Fitting a two-helix minibinder to a thioredoxin

A tyrosine on a helix near the target's C-terminus is the landmark of this site, offering a ring to lean against and a hydroxyl for hydrogen bonding. Methionines and lysines lie along the same surface. The target is thioredoxin from Candidatus Melainabacteria bacterium, and the binder has 64 residues. Plausible as they may seem, all structures and binding effects here are computed, not measured.

Target sequence: MYNIFMITKLDEKNFDEYTKSGLKVVEFFAEWCGYCKMQKPILEEMEKVNIGQIDAEKSPSIARKFNINGFPTMIIMKNGSEVDRLVGFHSKYDIMSVVMKYLK

Starting binder: QNKNLLAGLSEEERQEVLSKAEMYFNKTMELYKKLKKSAKSEKEYEKYQKEMEGKLDAIMKILN

Co-folded model of the target and the binder:
């Protein structure tokens, strides 16, 4: 059977469980953010990357924990730890170039 | 295509494929960054961009 891809919506209730294992890309966004709106369709086409999205204004304590200072910000999480980040708008190729460093 | 090319590989074989894929991906990004900077027209820039995207998409399919 084929896999059905969906971006995971994150908040305080599921953030820890989602990020504690595996390789995940976590995008912090704000609803007023134009670049975040441009980023969304790019993330939706990256079907083989595990992606979670979290609204930094609805989950400000998590955003502060990661020192989020701009939108969008993508945190690369491996087994519960931040291993890298991308600040601002990025193409799928930019994102994949970073992700590939941690697939091994 | 929905076959994972990494399936059926030993862990050593998997690590080698991933390392080579990362190397080729990064070399392709690096090469085309230089080619796009050297482009003499918008048409030539777009040609290099499209070529890069085709090569990178092919590498990403290997990782599926």
């Amino acid at each position: 059977m084929y896999n059905i891809f969906m971006i995971t919506k994150l908040d305080e209730k599921n953030f820890d469980e989602y990020t504690k294992s595996g390789l995940k890309v976590v995008e912090f966004f704000a609803e007023w953010c134009g670049y975040c709106k441009m980023q969304k369709p790019i993330l939706e086409e990256m079907e083989k990357v595990n992606i979670g999205q979290i609204d930094a204004e609805k989950s400000p304590s998590i955003a502060r924990k990661f020192n989020i200072n701009g939108f969008p910000t993508m945190i690369i999480m491996k087994n519960g730890s931040e291993v890298d980040r991308l600040v601002g708008f990025h193409s799928k190729y930019d994102i994949m170039s970073v992700v590939m460093k941690y697939l091994k | 295509q929905n076959k994972n090319l990494l399936a059926g590989l030993s862990e050593e074989e998997r690590q080698e494929v991933l390392s080579k894929a990362e190397m080729y991906f990064n070399k392709t990004m690096e090469l085309y960054k230089k080619l796009k900077k050297s482009a003499k027209s918008e048409k030539e820039y777009e040609k290099y961009q499209k070529e890069m995207e085709g090569k990178l998409d092919a590498i990403m399919k290997i990782l599926n």

Replacements are always in the binder. Each mutant is made from and compared with the working design, initially the starting binder, and its replacements are kept only if it ranks better.

Problem: Binder Leu56, in the second helix, rests against that tyrosine, target Tyr93. What does L56I do?

Solution: It ranks far worse, and no reliable bound arrangement emerges. Isoleucine is the same size but branches closer to the backbone, so shape probably matters here.

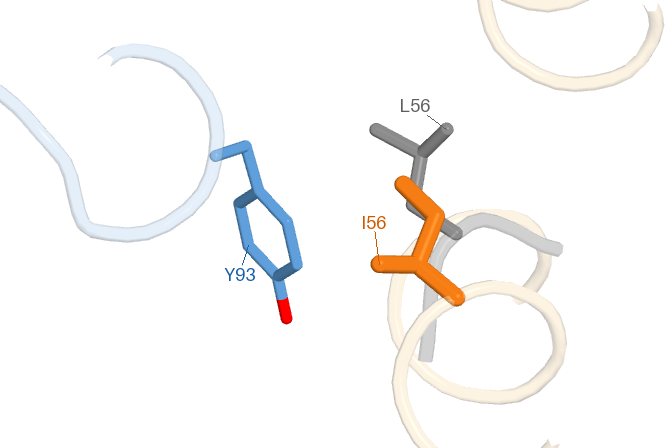
L56I beside target Tyr93, with the old side chain gray, the new one orange and the target blue. Dashes in these pictures mark polar contacts in a single prediction; the text follows the consensus of the predictions, so the two can differ.

Problem: Binder Met29, in the first helix, touches target Tyr93, while Leu63 in the binder's tail meets target Met100. How does M29E/L63F fare?

Solution: This is a much poorer predicted binder, with no dependable placement. A charge against the ring or extra bulk against the methionine could be responsible.

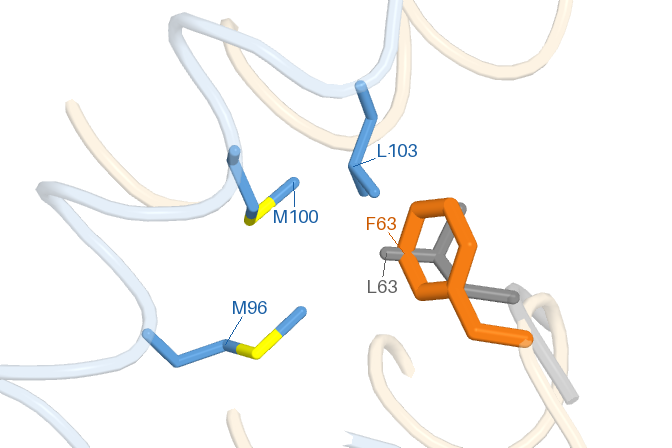
L63F overlaid on the earlier pose, with target Met96, Met100 and Leu103.

Problem: Binder Gln15 touches target Lys104, Glu22 and Asp57 form salt bridges to target Lys104 and Lys92 respectively, and Leu63 meets target Met100. What about Q15W/E22A/D57M/L63F?

Solution: The mutant scores far below the working design, and its docking is uncertain. Removing both acids may contribute, but the replacements cannot be judged separately.

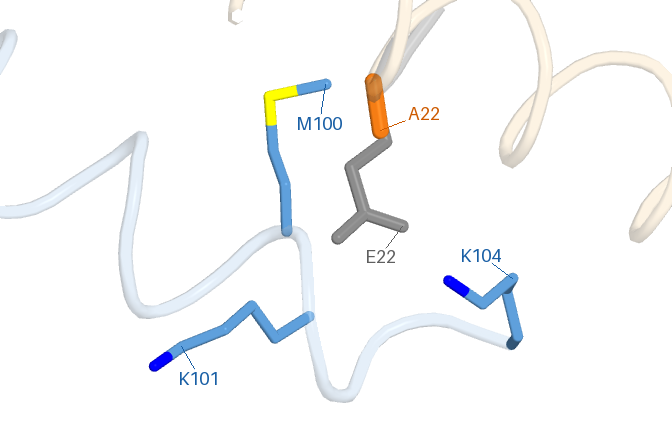
E22A superimposed on the earlier pose, with target Met100, Lys101 and Lys104.

Problem: On the binder's first helix, Gln15 lies against target Lys104 and Ser19 only grazes it. What comes of Q15N/S19D?

Solution: It ranks better and becomes the working design. Asn15 keeps the contact, and Asp19 forms a salt bridge with the lysine as binder Glu22 loses its own. Position 19 may be the better place for that acid.

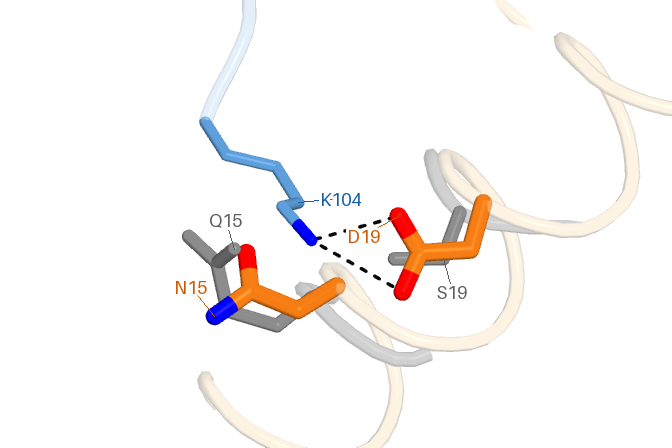
Q15N/S19D beside target Lys104.

Problem: Binder Asp19 now pairs with target Lys104, and Glu22 leans on target Met100. How does D19E/E22Q compare?

Solution: The pair is predicted to impair binding severely. Gln22 still meets the methionine, but Glu19 hardly contacts the lysine and the salt bridge is gone. The longer acid seems poorly placed, though losing the charge at 22 may also count.

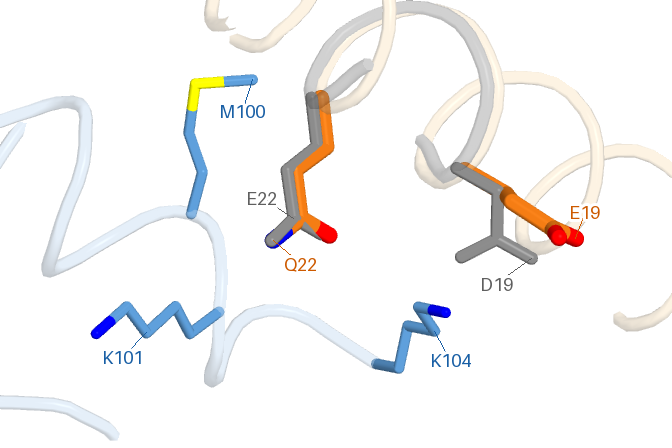
D19E/E22Q with target Met100, Lys101 and Lys104.

Problem: Binder Asn15 and Glu22 touch target Lys104 and Met100 respectively, Asp57 engages target Lys92 and Tyr93, and Met60 covers target Tyr93 and Met96. What does N15E/E22A/D57K/M60Y do?

Solution: It ranks far worse, without a trustworthy model of the complex. One suspect is Lys57, which would face a like charge on target Lys92.

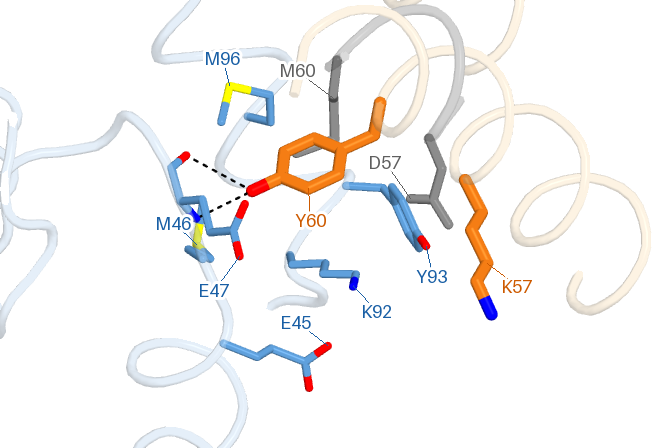
D57K/M60Y with target Glu45, Met46, Glu47, Lys92, Tyr93 and Met96.

Problem: Binder Arg14, in the first helix, hydrogen bonds to the backbone of target Leu103, and the terminal Asn64 touches target Lys48. What follows from R14E/N64S?

Solution: The result is a far poorer predicted binder. Ser64 retains its contact, but Glu14 finds no lasting partner. Glutamate cannot donate arginine's hydrogen bond, a plausible part of the cost.

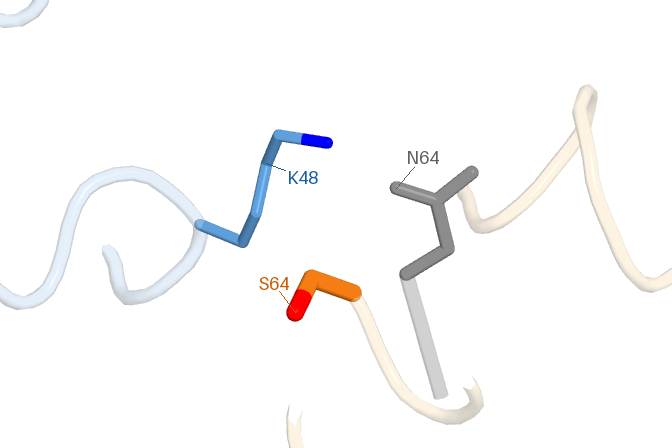
N64S beside target Lys48.

Problem: Binder Met29 and Met60 both meet target Tyr93, the latter also target Met96, while binder Glu30 and Lys61 make no consistent contact. How does M29L/E30A/M60I/K61A fare?

Solution: The set is predicted to boost binding and is carried forward. Leu29 and Ile60 keep the methionines' partners, Ala30 stays off the interface, and Ala61 brushes target Lys48. Binder Lys33 gains a salt bridge to target Asp94, and Leu63 reaches target Leu103. Less flexible hydrophobic side chains and helix-favoring alanines could both help.

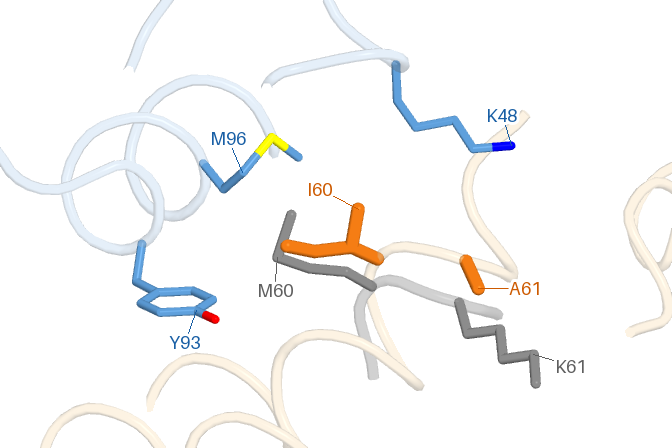
M60I/K61A with target Lys48, Tyr93 and Met96.

Problem: Binder Arg14 bonds to the backbone of target Leu103, and Ala21 skims target Met100. What is the effect of R14L/A21Q?

Solution: The mutant scores below the working design. Leu14 has no stable hold on the target, and Gln21 engages little, like the alanine. The missing hydrogen bond is again a likely cause, although binder Met52 picks up target Tyr93.

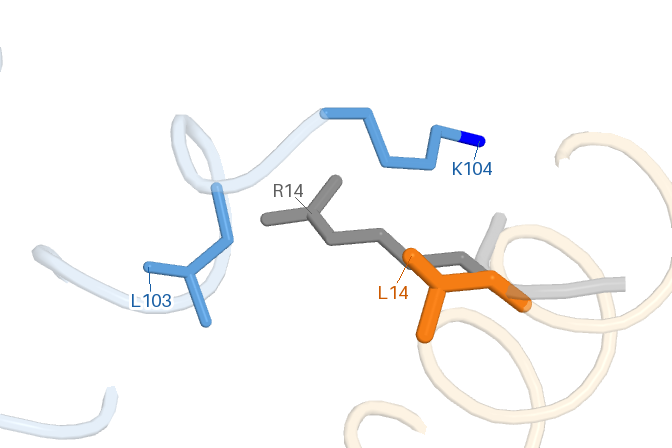
R14L with target Leu103 and Lys104.

Problem: Binder Phe25 nestles among target Tyr93, Met96, Ser97 and Met100, while Asp57 bonds to target Lys92 and Tyr93. What happens with F25Q/D57Y?

Solution: It is predicted to diminish binding sharply, and the binder cannot be placed with confidence. Glutamine is probably a poor substitute for a central nonpolar ring, but losing Asp57 could also explain this.

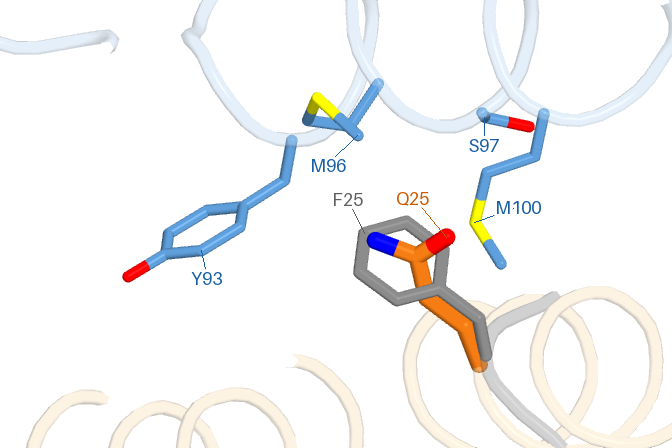
F25Q laid over the earlier pose, with target Tyr93, Met96, Ser97 and Met100.

Problem: Binder Leu18 sits against target Leu103 and Lys104, along the site from where Asp57 pairs with target Lys92. Where does L18E/D57Y rank?

Solution: It ranks far worse, with no convincing pose. Sharing D57Y with the previous mutant casts suspicion on that replacement, yet putting a charge into Leu18's hydrophobic contact may hurt too.

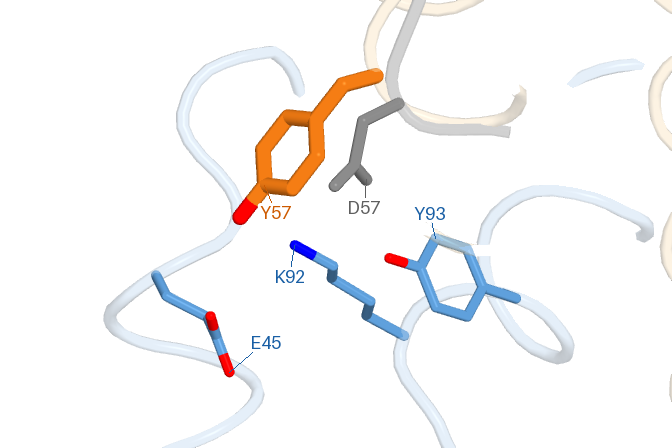
D57Y overlaid on the earlier pose, with target Glu45, Lys92 and Tyr93.

Problem: Binder Glu53, in the second helix, lies against target Tyr93. What does E53L do?

Solution: It makes a poorer predicted binder. Leu53 still touches the ring, and binder Asn64 gains a hydrogen bond to the backbone of target Lys48, so the contacts do not explain the decline.

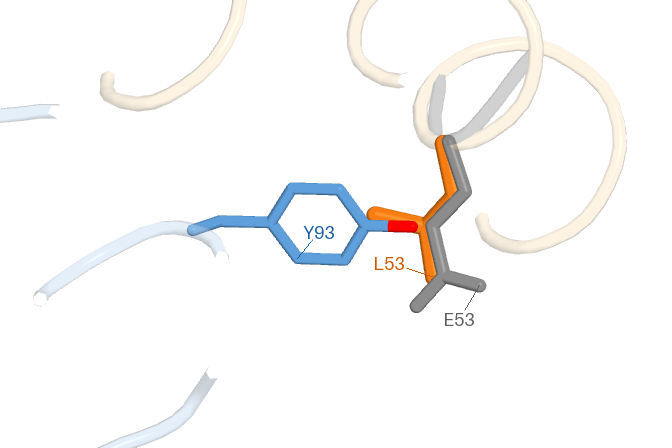
E53L beside target Tyr93.

Problem: Binder Asp19 pairs with target Lys104, Ala21 grazes target Met100, Glu53 meets target Tyr93, and Leu63 covers target Met100 and Leu103. What about D19N/A21G/E53R/L63K?

Solution: This mutant scores far below the working design, its placement unresolved. A lost salt bridge, a helix-loosening glycine and a charge facing nonpolar residues are all possible causes.

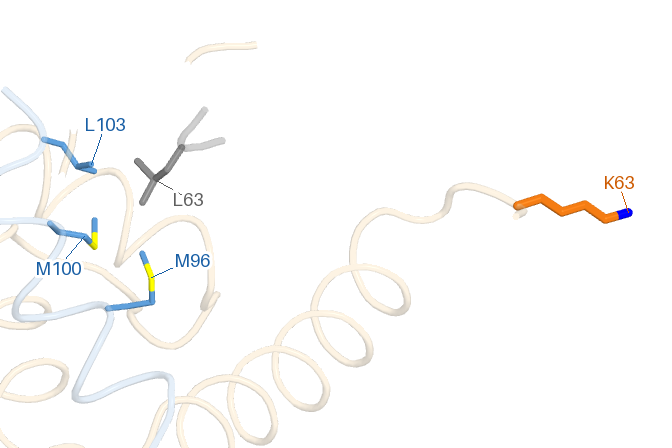
L63K superimposed on the earlier pose, with target Met96, Met100 and Leu103.

Problem: Binder Glu22 contacts target Met100, and Leu56 contacts target Tyr93. How does E22L/L56Y compare?

Solution: It ranks worse. Leu22 adds target Lys101, Tyr56 adds target Lys92 and Met96, and binder Tyr32 and Met52 reach target Tyr93. Meanwhile binder Glu53 leaves that ring to pair with target Lys92, Arg14 loses its hydrogen bond, and Leu18 parts from target Lys104. Added bulk at one end may unseat the other.

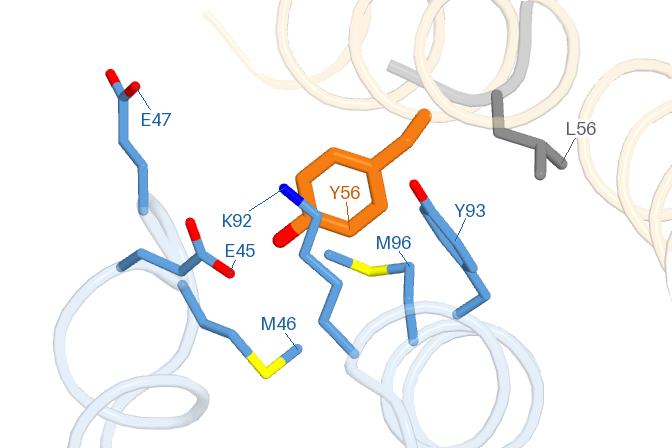
L56Y with target Glu45, Met46, Glu47, Lys92, Tyr93 and Met96.

Problem: Asn64, at the binder's C-terminus, rests on target Lys48. What does N64D bring?

Solution: It is predicted to improve binding and joins the working design. Asp64 only brushes the lysine, while binder Met52 gains contact with target Tyr93. General attraction to a lysine-rich surface may help, but no new salt bridge explains the gain.

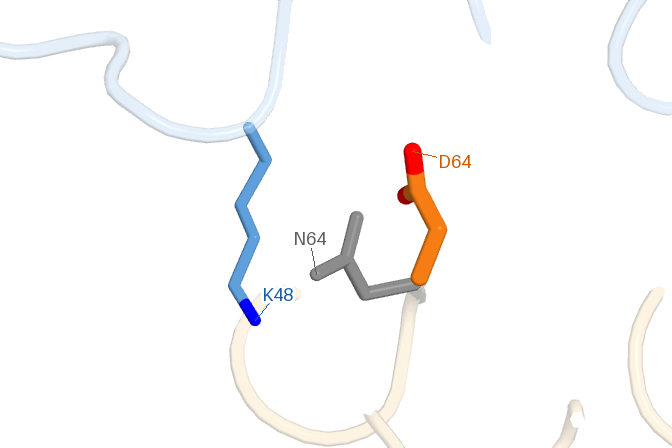
N64D beside target Lys48.

Problem: Binder Glu22 leans on target Met100, which Ile59 in the binder's second helix scarcely reaches. How does E22D/I59L fare?

Solution: The mutant is a poorer predicted binder. Asp22 keeps the contact, Leu59 has no regular partner, and binder Met52 leaves target Tyr93. Aspartate's weaker preference for helices might contribute.

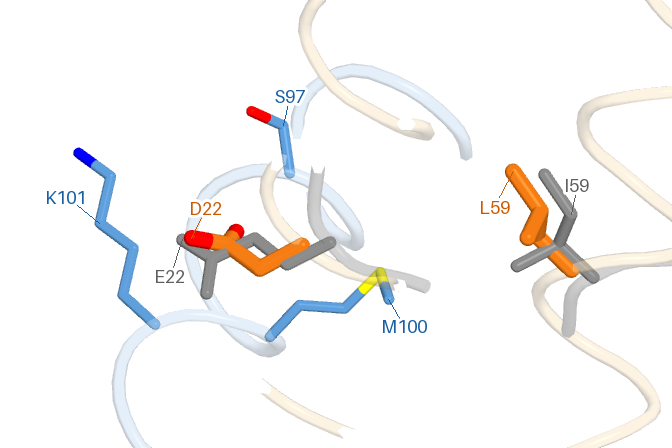
E22D/I59L with target Ser97, Met100 and Lys101.

Problem: Binder Glu22 and Leu29 meet target Met100 and Tyr93 respectively. What comes of E22T/L29V?

Solution: It is predicted to impair binding greatly. Thr22 stays on the methionine, but Val29 falls out of contact. Binder Arg14, Asn26 and Lys33 lose their bonds to target Leu103, Ser97 and Asp94. Two side chains branching near the backbone may disturb the first helix.

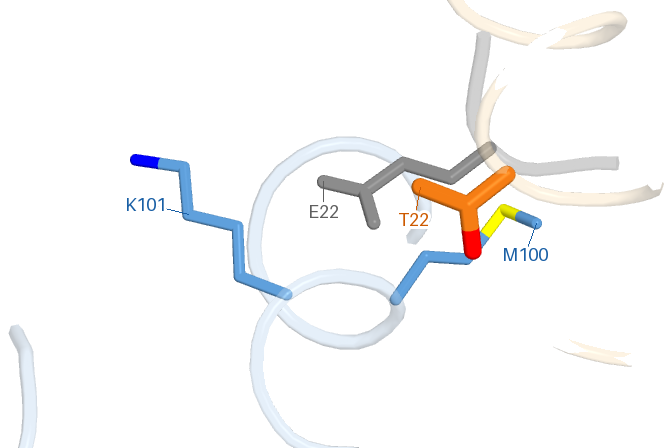
E22T with target Met100 and Lys101.

Problem: Binder Leu29 presents a nonpolar surface to target Tyr93. What does L29Q do?

Solution: It scores below the working design. Gln29 touches the ring and hydrogen bonds to target Asp94, but that acid's salt bridge with binder Lys33 disappears. Binder Met52 and Ile60 also release target Tyr93 and Lys48 respectively. The new bond apparently does not repay these losses.

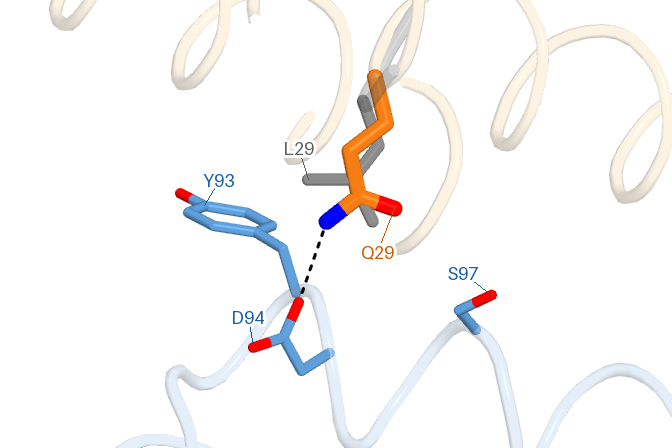
L29Q with target Tyr93, Asp94 and Ser97.

Problem: With binder Leu29 against target Tyr93, how does a swap to its isomer, L29I, turn out?

Solution: It ranks worse. Ile29 only skims target Tyr93 and Ser97, and the binder loses Arg14's hydrogen bond, Lys33's salt bridge and Met52's ring contact. As with valine, early branching seems to leave the side chain short of the ring.

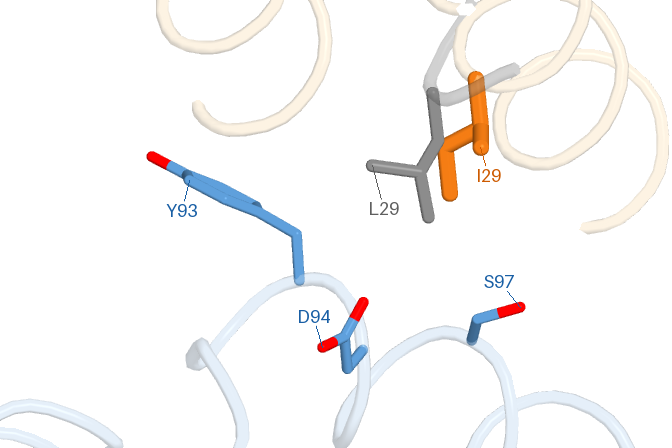
L29I with target Tyr93, Asp94 and Ser97.

The best design overall carries Q15N/S19D/M29L/E30A/M60I/K61A/N64D. It ranks far better than the start, and its interface is predicted with confidence.

Final binder: QNKNLLAGLSEEERNEVLDKAEMYFNKTLALYKKLKKSAKSEKEYEKYQKEMEGKLDAIIAILD

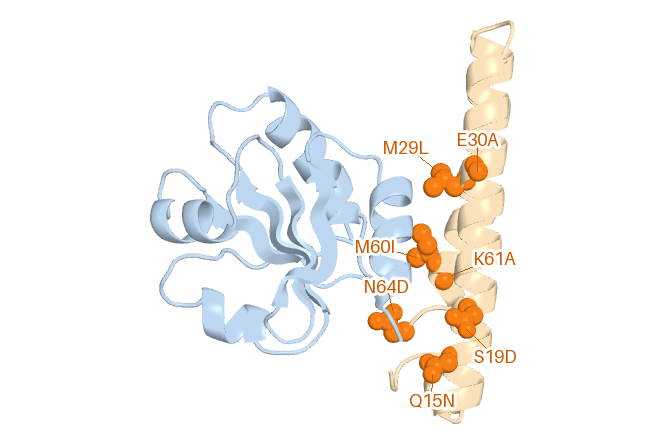
The whole final complex, with the target pale blue, the binder pale orange and side chains that differ from the start as orange spheres.

The predictions favor a well-fitted hydrophobic face over target Tyr93, Met96, Met100 and Leu103, with binder Phe25 central and Leu18, Leu29, Met52, Leu56, Ile60 and Leu63 around it. Single replacements give the clearest preferences: leucine over isoleucine at 29 and 56, glutamate over leucine at 53, and aspartate over asparagine at 64.

Around that face they favor polar partners, though this evidence comes from modelled contacts and combined replacements. Binder Asp19 and Asp57 meet target Lys104 and Lys92, Lys33 meets target Asp94, Asn26 meets target Ser97, and Arg14 reaches the backbone of target Leu103. The predictions argue against removing these partners, putting charges into the hydrophobic face, or adding bulk merely to touch more of the target.